# Mutating a nanobody against YdgT

The target is the transcription modulator YdgT from Gammaproteobacteria.

Target sequence: MDQLYMTVQDYLLKFRKISSLESLEKLFDHLNYTLTDDMDIVNMYRAADHRRAELVSGGRLFDVGQVPQSVWRYVQ

Starting nanobody, numbered sequentially rather than by an antibody scheme: EVQLLESGGGEVQPGGSLRLSCAASGFTFSRYIMSWYRQAPGKQREWVSVILNPRVKIYAESVKGRFTISRDNAKNTLYLQMSSLRAEDTAVYYCAKEVGDKPGYLIYWGQGTLVTVKP

Co-folded model of the target and the binder:
């Protein structure tokens, strides 16, 4: 089954292979430079925010849309 | 902490132009989605435009072709170039930082800058 673009979940799984903010930002910068489809870029930005939230929470994993509101203020 | 400060609002005649600026601090500006919203007297705040990276810009239909969003990541500044202004564009314009894994999840607001379009 082919998709024209990857979903937020798909990008999150890519970011979940990474365990540090430093490495996450390197992958984010690479994808930000190389992706050309608007929806891929939107979904990648959303997934990066999600993974940033997980990493600042001591690496806890959350489902998409289920990050507690209190965690988001630590994402900078 | 997140700080957003808009400027560049003022009074302009119909058909005129204004450039709004938003100075951002307290976060790594280049990593986040930035938006403009506006609120006319007696109306709900409405989305105007969003920018992800310099290449991805999306506009509300009511402003498409007249407004241009841009960002200067080196200066931590978001811009809105407005042209062909109309009376219905009169509003307080707000800079916004959007964070989250879905649209509109968490929005940090600036103080707003007033744009008045008068004859």
């Amino acid at each position: 089954m082919d998709q024209l673009y990857m979903t937020v979940q798909d990008y999150l799984l890519k970011f979940r292979k990474i365990s540090s903010l430093e490495s996450l930002e390197k992958l984010f910068d690479h994808l930000n430079y190389t992706l050309t489809d608007d929806m891929d870029i939107v979904n990648m930005y959303r997934a990066a925010d999600h993974r940033r939230a997980e990493l600042v929470s001591g690496g806890r994993l959350f489902d998409v849309g289920q990050v507690p509101q209190s965690v988001w203020r630590y994402v900078q | 902490e997140v700080q957003l400060l808009e400027s560049g609002g003022g009074e302009v005649q119909p058909g005129g132009s204004l450039r709004l600026s938003c100075a951002a601090s307290g976060f790594t500006f280049s990593r986040y989605i930035m938006s403009w919203y506006r609120q006319a007297p007696g109306k709900q705040r409405e989305w105007v435009s969003v920018i992800l990276n310099p290449r991805v810009k999306i506009y509300a239909e009511s402003v498409k072709g007249r407004f241009t969003i841009s960002r200067d990541n080196a200066k931590n500044t978001l811009y809105l170039q407005m042209s062909s202004l109309r009376a219905e564009d009169t509003a307080v314009y707000y800079c916004a930082k959007e964070v989250g894994d879905k649209p509109g999840y968490l929005i940090y607001w600036g103080q707003g800058t007033l744009v008045t379009v008068k004859p």

All structures and binding outcomes here are computed predictions, not experimental measurements.

## 1. Gly100Asn

Gly100, in the binder's CDR3, hydrogen-bonds through its backbone to target Asp49. After Gly100Asn, the binder is predicted to hold the target more loosely than the starting design, which remains the reference (the best design so far).

Asn100 rests against target Trp72, but the backbone bond is gone, and binder Tyr105 loses target Val67 and Trp72. The loop probably needs glycine's small size or flexibility here.

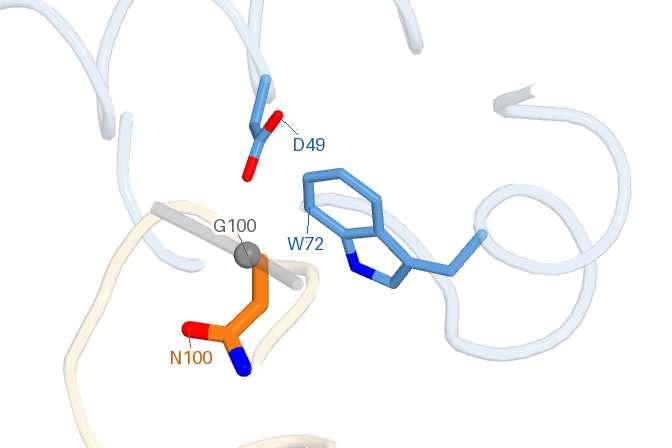
Gly100Asn near target Asp49 and Trp72, with the old side chain gray, the new one orange and target residues blue. These views use one predicted model apiece and draw its polar contacts as dashes; the text follows the consensus of the predictions, so the two can differ.

## 2. Arg31Lys

Arg31 in CDR1 forms a salt bridge with target Glu25 and lies against the like-charged target Arg52. Carrying Arg31Lys, the binder forms a modelled interaction that roughly matches the reference's.

Lysine preserves the charge and these contacts, which likely explains the tie. An added hydrogen bond to the backbone of target Gln76 brings no clear benefit, and Arg31 stays.

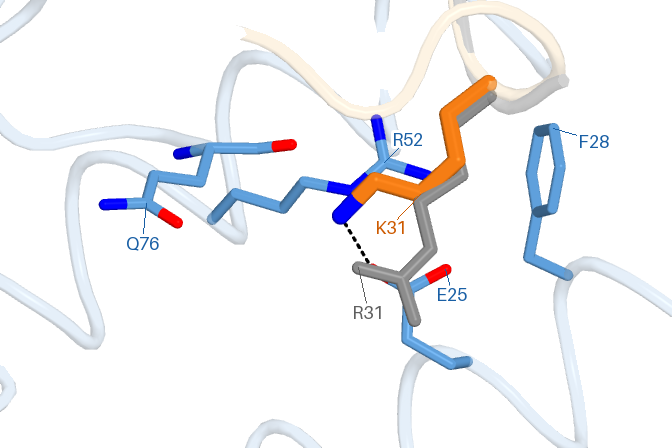
Arg31Lys with target Glu25, Phe28, Arg52 and Gln76.

## 3. Leu52Gly + Tyr108His

Leu52 in CDR2 sits on target Ile41, Val42 and Tyr45, while Tyr108 in CDR3 grazes target Trp72 and Arg73. This variant is predicted to engage the target less strongly than the reference does.

Gly52 hardly reaches the hydrophobic patch, and His108 has no stable contact. Losing leucine's packing is the likelier cause, though neither mutation is tested alone.

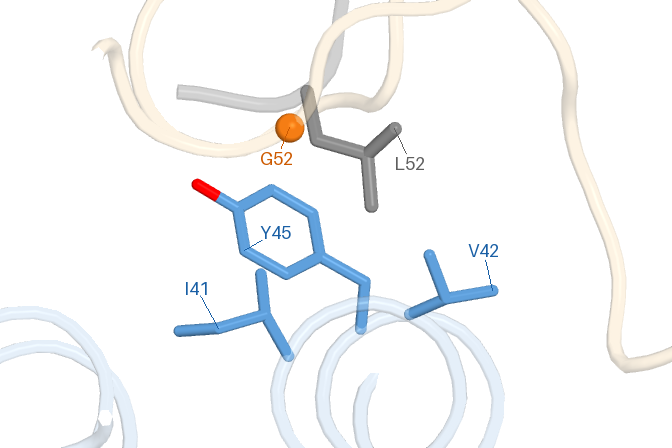
Leu52Gly with target Ile41, Val42 and Tyr45.

## 4. Arg55Trp + Asp101Thr

Arg55 in CDR2 hydrogen-bonds to the target backbone at Asn32 and Leu35. Asp101 in CDR3 touches target Val64 and bonds to His50 and the Gly65 backbone. The variant's predicted affinity is about unchanged, so the reference stands.

Trp55 only brushes target Asn32 and Ile41. Thr101 keeps the Gly65 bond, loses the His50 bond and reaches target Val8. The changes may offset each other, or both may matter little.

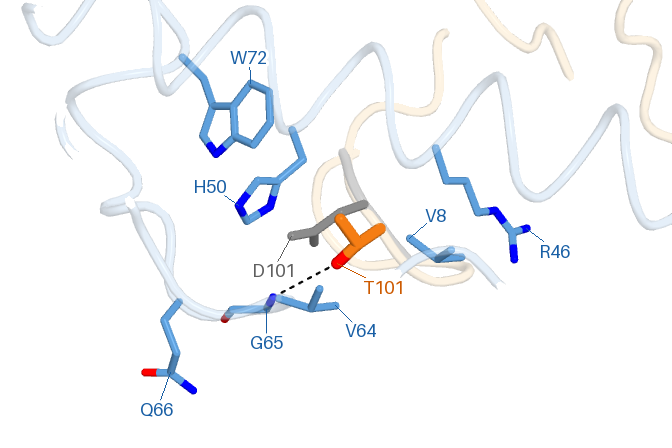
Asp101Thr with nearby target residues, including Val8, His50, Val64 and Gly65.

## 5. Tyr32Arg

Tyr32 in CDR1 lies against target Asp49, Val75 and Gln76, hydrogen-bonding to the Gln76 backbone. In the Tyr32Arg variant, computed binding is far stronger, and it becomes the reference.

Arg32 keeps the Gln76 bond and forms a salt bridge with Asp49. Elsewhere, binder Arg31 pairs with target Asp29, binder Ile33 reaches target Arg46, and the binder's Leu52 backbone bonds to target Tyr45. Complementing the acidic surface apparently outweighs sitting near the positive target Arg52.

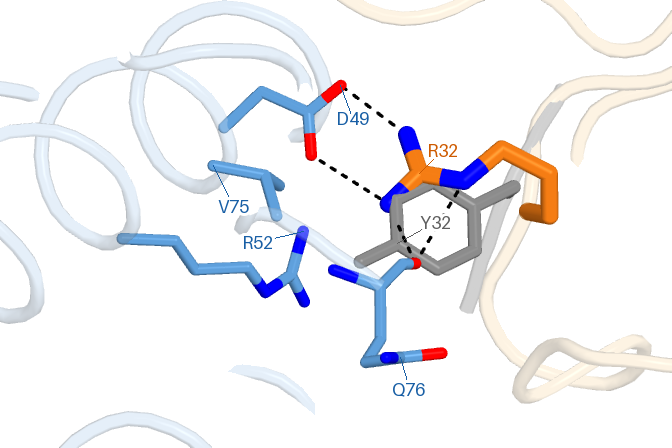
Tyr32Arg with target Asp49, Arg52, Val75 and Gln76.

## 6. Leu106Val

Leu106 in CDR3 leans on target Trp72. Carrying Leu106Val, the nanobody is expected to be a stronger binder than the reference, so the mutation is kept.

Val106 touches the same tryptophan, and the contacts do not explain the gain.

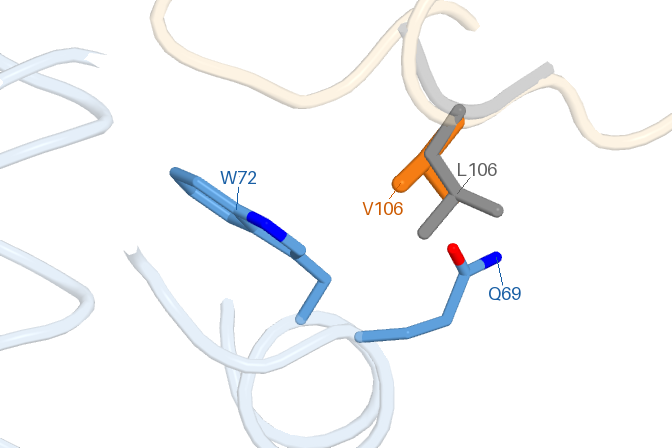
Leu106Val with target Gln69 and Trp72.

## 7. Glu98Trp

Glu98 in CDR3 makes a salt bridge with target Arg46. After Glu98Trp, the modelled hold on the target is looser than the reference's.

Trp98 merely skims target Asp49, and binder Ile33 and Gly100 also lose contacts with Arg46. The bulky ring seems to give up a charge pair without finding a surface to cover.

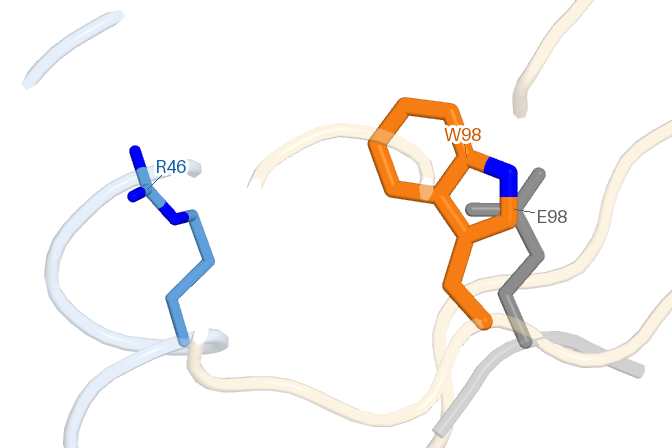
Glu98Trp with target Arg46.

## 8. Arg31Gln

Binder Arg31 now touches target Phe28 and forms salt bridges with Glu25 and Asp29. With Arg31Gln, the predicted interaction is far weaker than the reference's.

Gln31 keeps Phe28 and hydrogen-bonds to target Asn32 and Tyr45, while binder Arg32 switches from target Asp49 to Glu25. Binder Gly100 and Tyr105 each lose a hydrogen bond. The missing charge may contribute, as may these knock-on changes in CDR3.

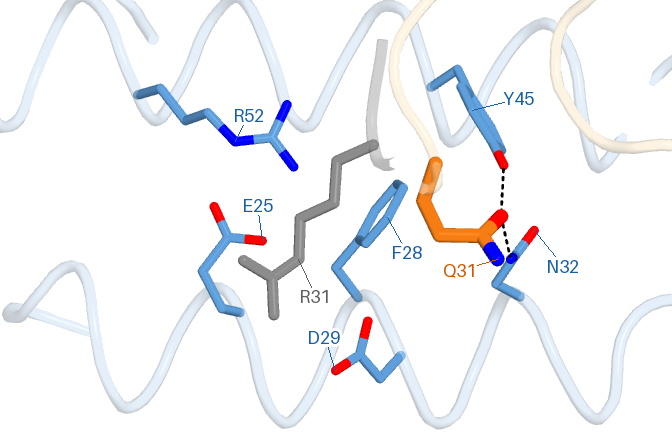
Arg31Gln with target Glu25, Phe28, Asp29, Asn32, Tyr45 and Arg52.

## 9. Arg31Gly + Pro103Leu

Binder Arg31 pairs with target Glu25 and Asp29, and Pro103 in CDR3 just reaches target Arg46. The variant is predicted to engage the target more strongly than the reference, and both mutations carry forward.

Gly31 makes only glancing contacts, Leu103 settles against Arg46, and binder Asp101 gains a backbone-to-backbone hydrogen bond with target Gly65. Binder Arg32 moves to Glu25, as it does with Arg31Gln, so that switch alone cannot explain the gain. A charge at position 31 is evidently dispensable in this setting. Glycine may free up room while leucine adds packing, but their contributions cannot be separated.

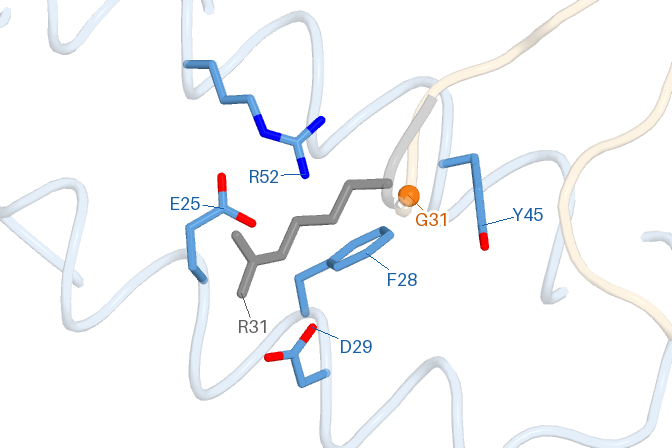
Arg31Gly with target Glu25, Phe28, Asp29, Tyr45 and Arg52.

## 10. Asn53Leu

Asn53 in CDR2 hydrogen-bonds to target Asn32. The Asn53Leu variant's predicted affinity falls far below the reference's.

Leu53 contacts target Asn32, Ile41 and Tyr45, but its side chain cannot hydrogen-bond. Binder Asp101 also loses bonds to the target backbone at Gly65 and Gln66, suggesting that the asparagine helps position the whole binder.

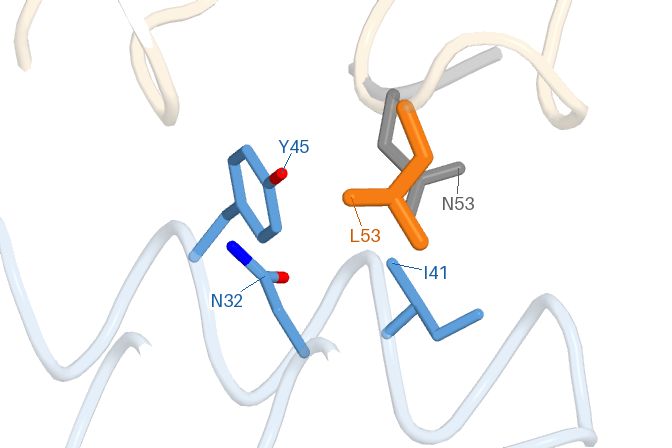
Asn53Leu with target Asn32, Ile41 and Tyr45.

## 11. Leu103Tyr

Binder Leu103 rests on target Arg46. In the Leu103Tyr variant, computed binding is much weaker than in the reference.

Tyr103 scarcely meets Arg46, and binder Asp101 loses the same bonds to target Gly65 and Gln66. Leucine probably fits against the arginine better than the larger ring does, helping to seat the loop.

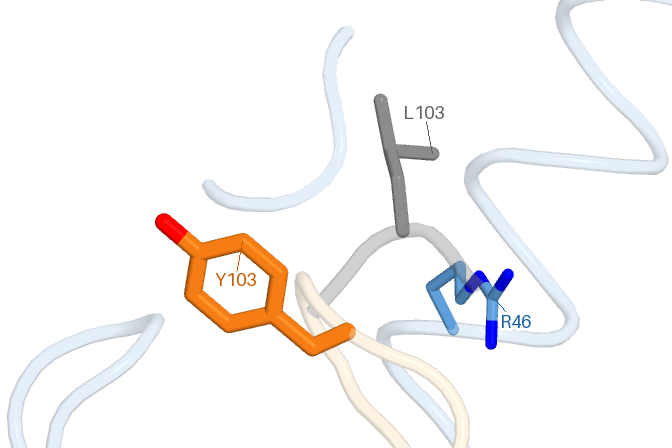
Leu103Tyr with target Arg46.

## 12. Gly100Asp

The backbone of binder Gly100 now hydrogen-bonds to target Arg46 and Asp49. Carrying Gly100Asp, the nanobody is expected to be a far weaker binder than the reference.

Asp100 keeps neither bond, and binder Asp101 loses backbone partners along target Gly65 to Val67. Repulsion from Asp49 may contribute, but neutral asparagine also hurts, which points to loop geometry.

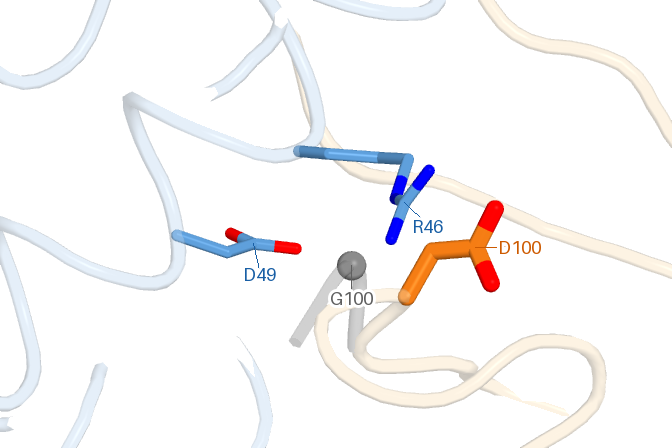
Gly100Asp with target Arg46 and Asp49.

## 13. Val99Asp

Val99 in CDR3 lies against target Trp72. After Val99Asp, the binder is predicted to hold on more loosely than the reference does.

Asp99 still touches Trp72 and even hydrogen-bonds to it, but binder Asp101 and Tyr105 come off the ring. A charge here probably disturbs the nonpolar packing around the tryptophan.

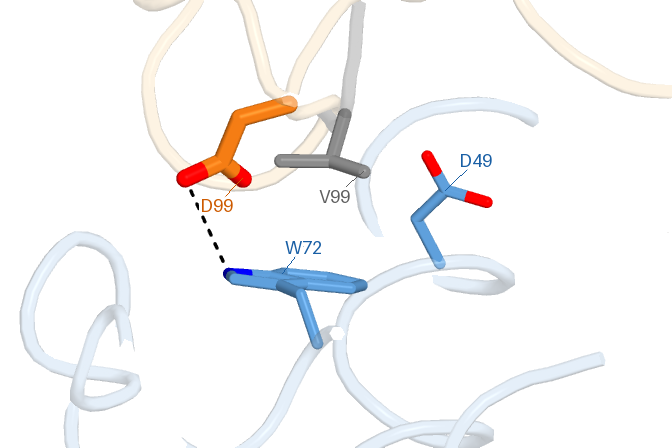
Val99Asp with target Asp49 and Trp72.

## 14. Gly100Pro + Leu103Asn

Binder Gly100 bonds to target Arg46 and Asp49, and binder Leu103 leans on Arg46. With both mutations, the modelled interaction is far weaker than the reference's.

Pro100 touches both target residues without hydrogen-bonding, and Asn103 has no lasting contact. Proline restricts the backbone and lacks an amide hydrogen, while asparagine offers less nonpolar surface than leucine, so either could be responsible.

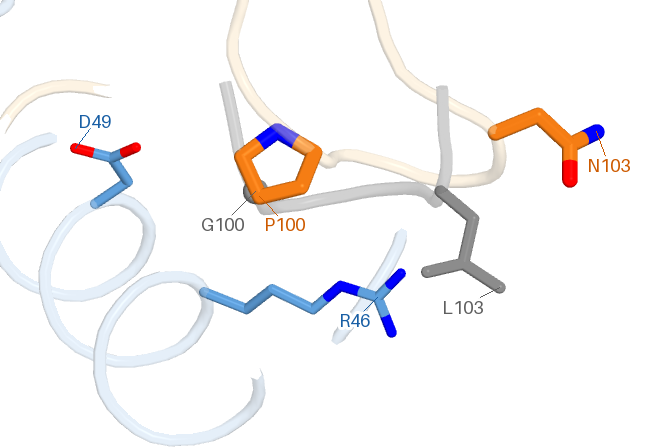
Gly100Pro + Leu103Asn with target Arg46 and Asp49.

## 15. Gly31Tyr + Tyr108Gln

Binder Gly31 lightly touches target Phe28, Tyr45 and Arg52, and binder Tyr108 grazes target Trp72 and Arg73. The variant is predicted to engage the target much less strongly than the reference does.

Tyr31 presses against target Glu25 and Phe28, while Gln108 finds no steady partner. Binder Arg32 returns from Glu25 to target Asp49, and binder Leu52 loses target Ile41. The new ring may crowd CDR1, although removing Tyr108 could also matter, since both variants lacking it fare worse.

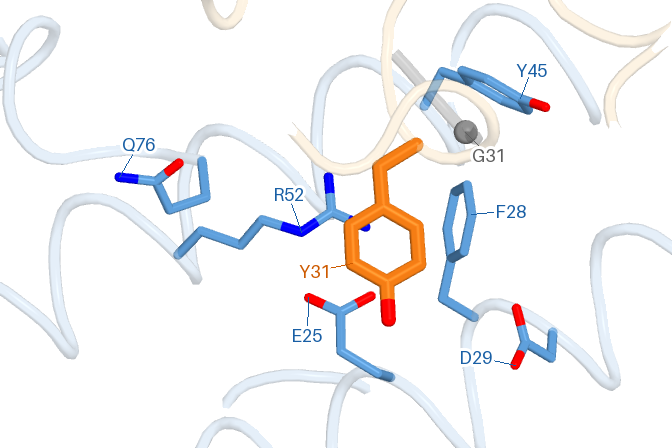
Gly31Tyr with target Glu25, Phe28, Asp29, Tyr45, Arg52 and Gln76.

## 16. Gly26Ala

Gly26 in CDR1 makes marginal contact with target Gln76. The Gly26Ala variant's predicted affinity is essentially maintained, and the reference is unchanged.

Ala26 has no consistent target contact, so this position probably lies too far out for a methyl group to matter.

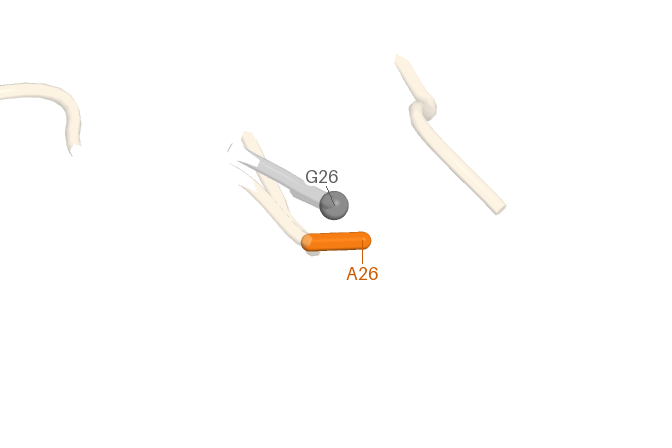
Gly26Ala, with no target residue close enough to draw.

## The best design and what YdgT wants from a binder

The best design carries Arg31Gly + Tyr32Arg + Pro103Leu + Leu106Val. It is predicted to bind far better than the starting nanobody, with a confidently modelled interface.

Final sequence: EVQLLESGGGEVQPGGSLRLSCAASGFTFSGRIMSWYRQAPGKQREWVSVILNPRVKIYAESVKGRFTISRDNAKNTLYLQMSSLRAEDTAVYYCAKEVGDKLGYVIYWGQGTLVTVKP

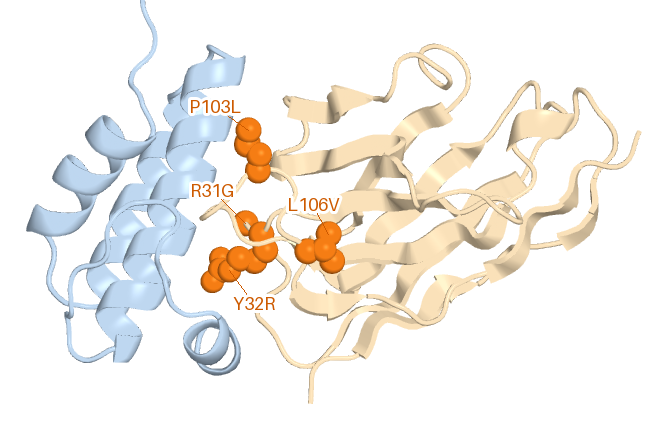
The final complex, with the target pale blue, the binder pale orange and side chains that differ from the start as orange spheres.

In CDR1, the predictions favor arginine at position 32, the largest single gain. It ends up paired with target Glu25 and bonded to the Gln76 backbone. Glycine works beside it at 31, at least together with binder Leu103.

In CDR2, they favor a hydrogen-bonding Asn53 facing target Asn32, and probably a hydrophobic residue such as Leu52 on target Ile41, Val42 and Tyr45.

In CDR3, they favor glycine at 100, bonding through its backbone to target Arg46 and Asp49, along with leucine at 103 against Arg46 and valine at 99 against target Trp72. Valine is also preferred to leucine at 106. The bonds from binder Asp101 to the target's Gly65 to Val67 loop look worth protecting, since several weaker variants lose some of them.

The predictions argue against replacing binder Gly100, and against glutamine at 31, leucine at 53, aspartate at 99 or large aromatics at 98 and 103. A new local contact often fails to pay off when the surrounding loops lose theirs.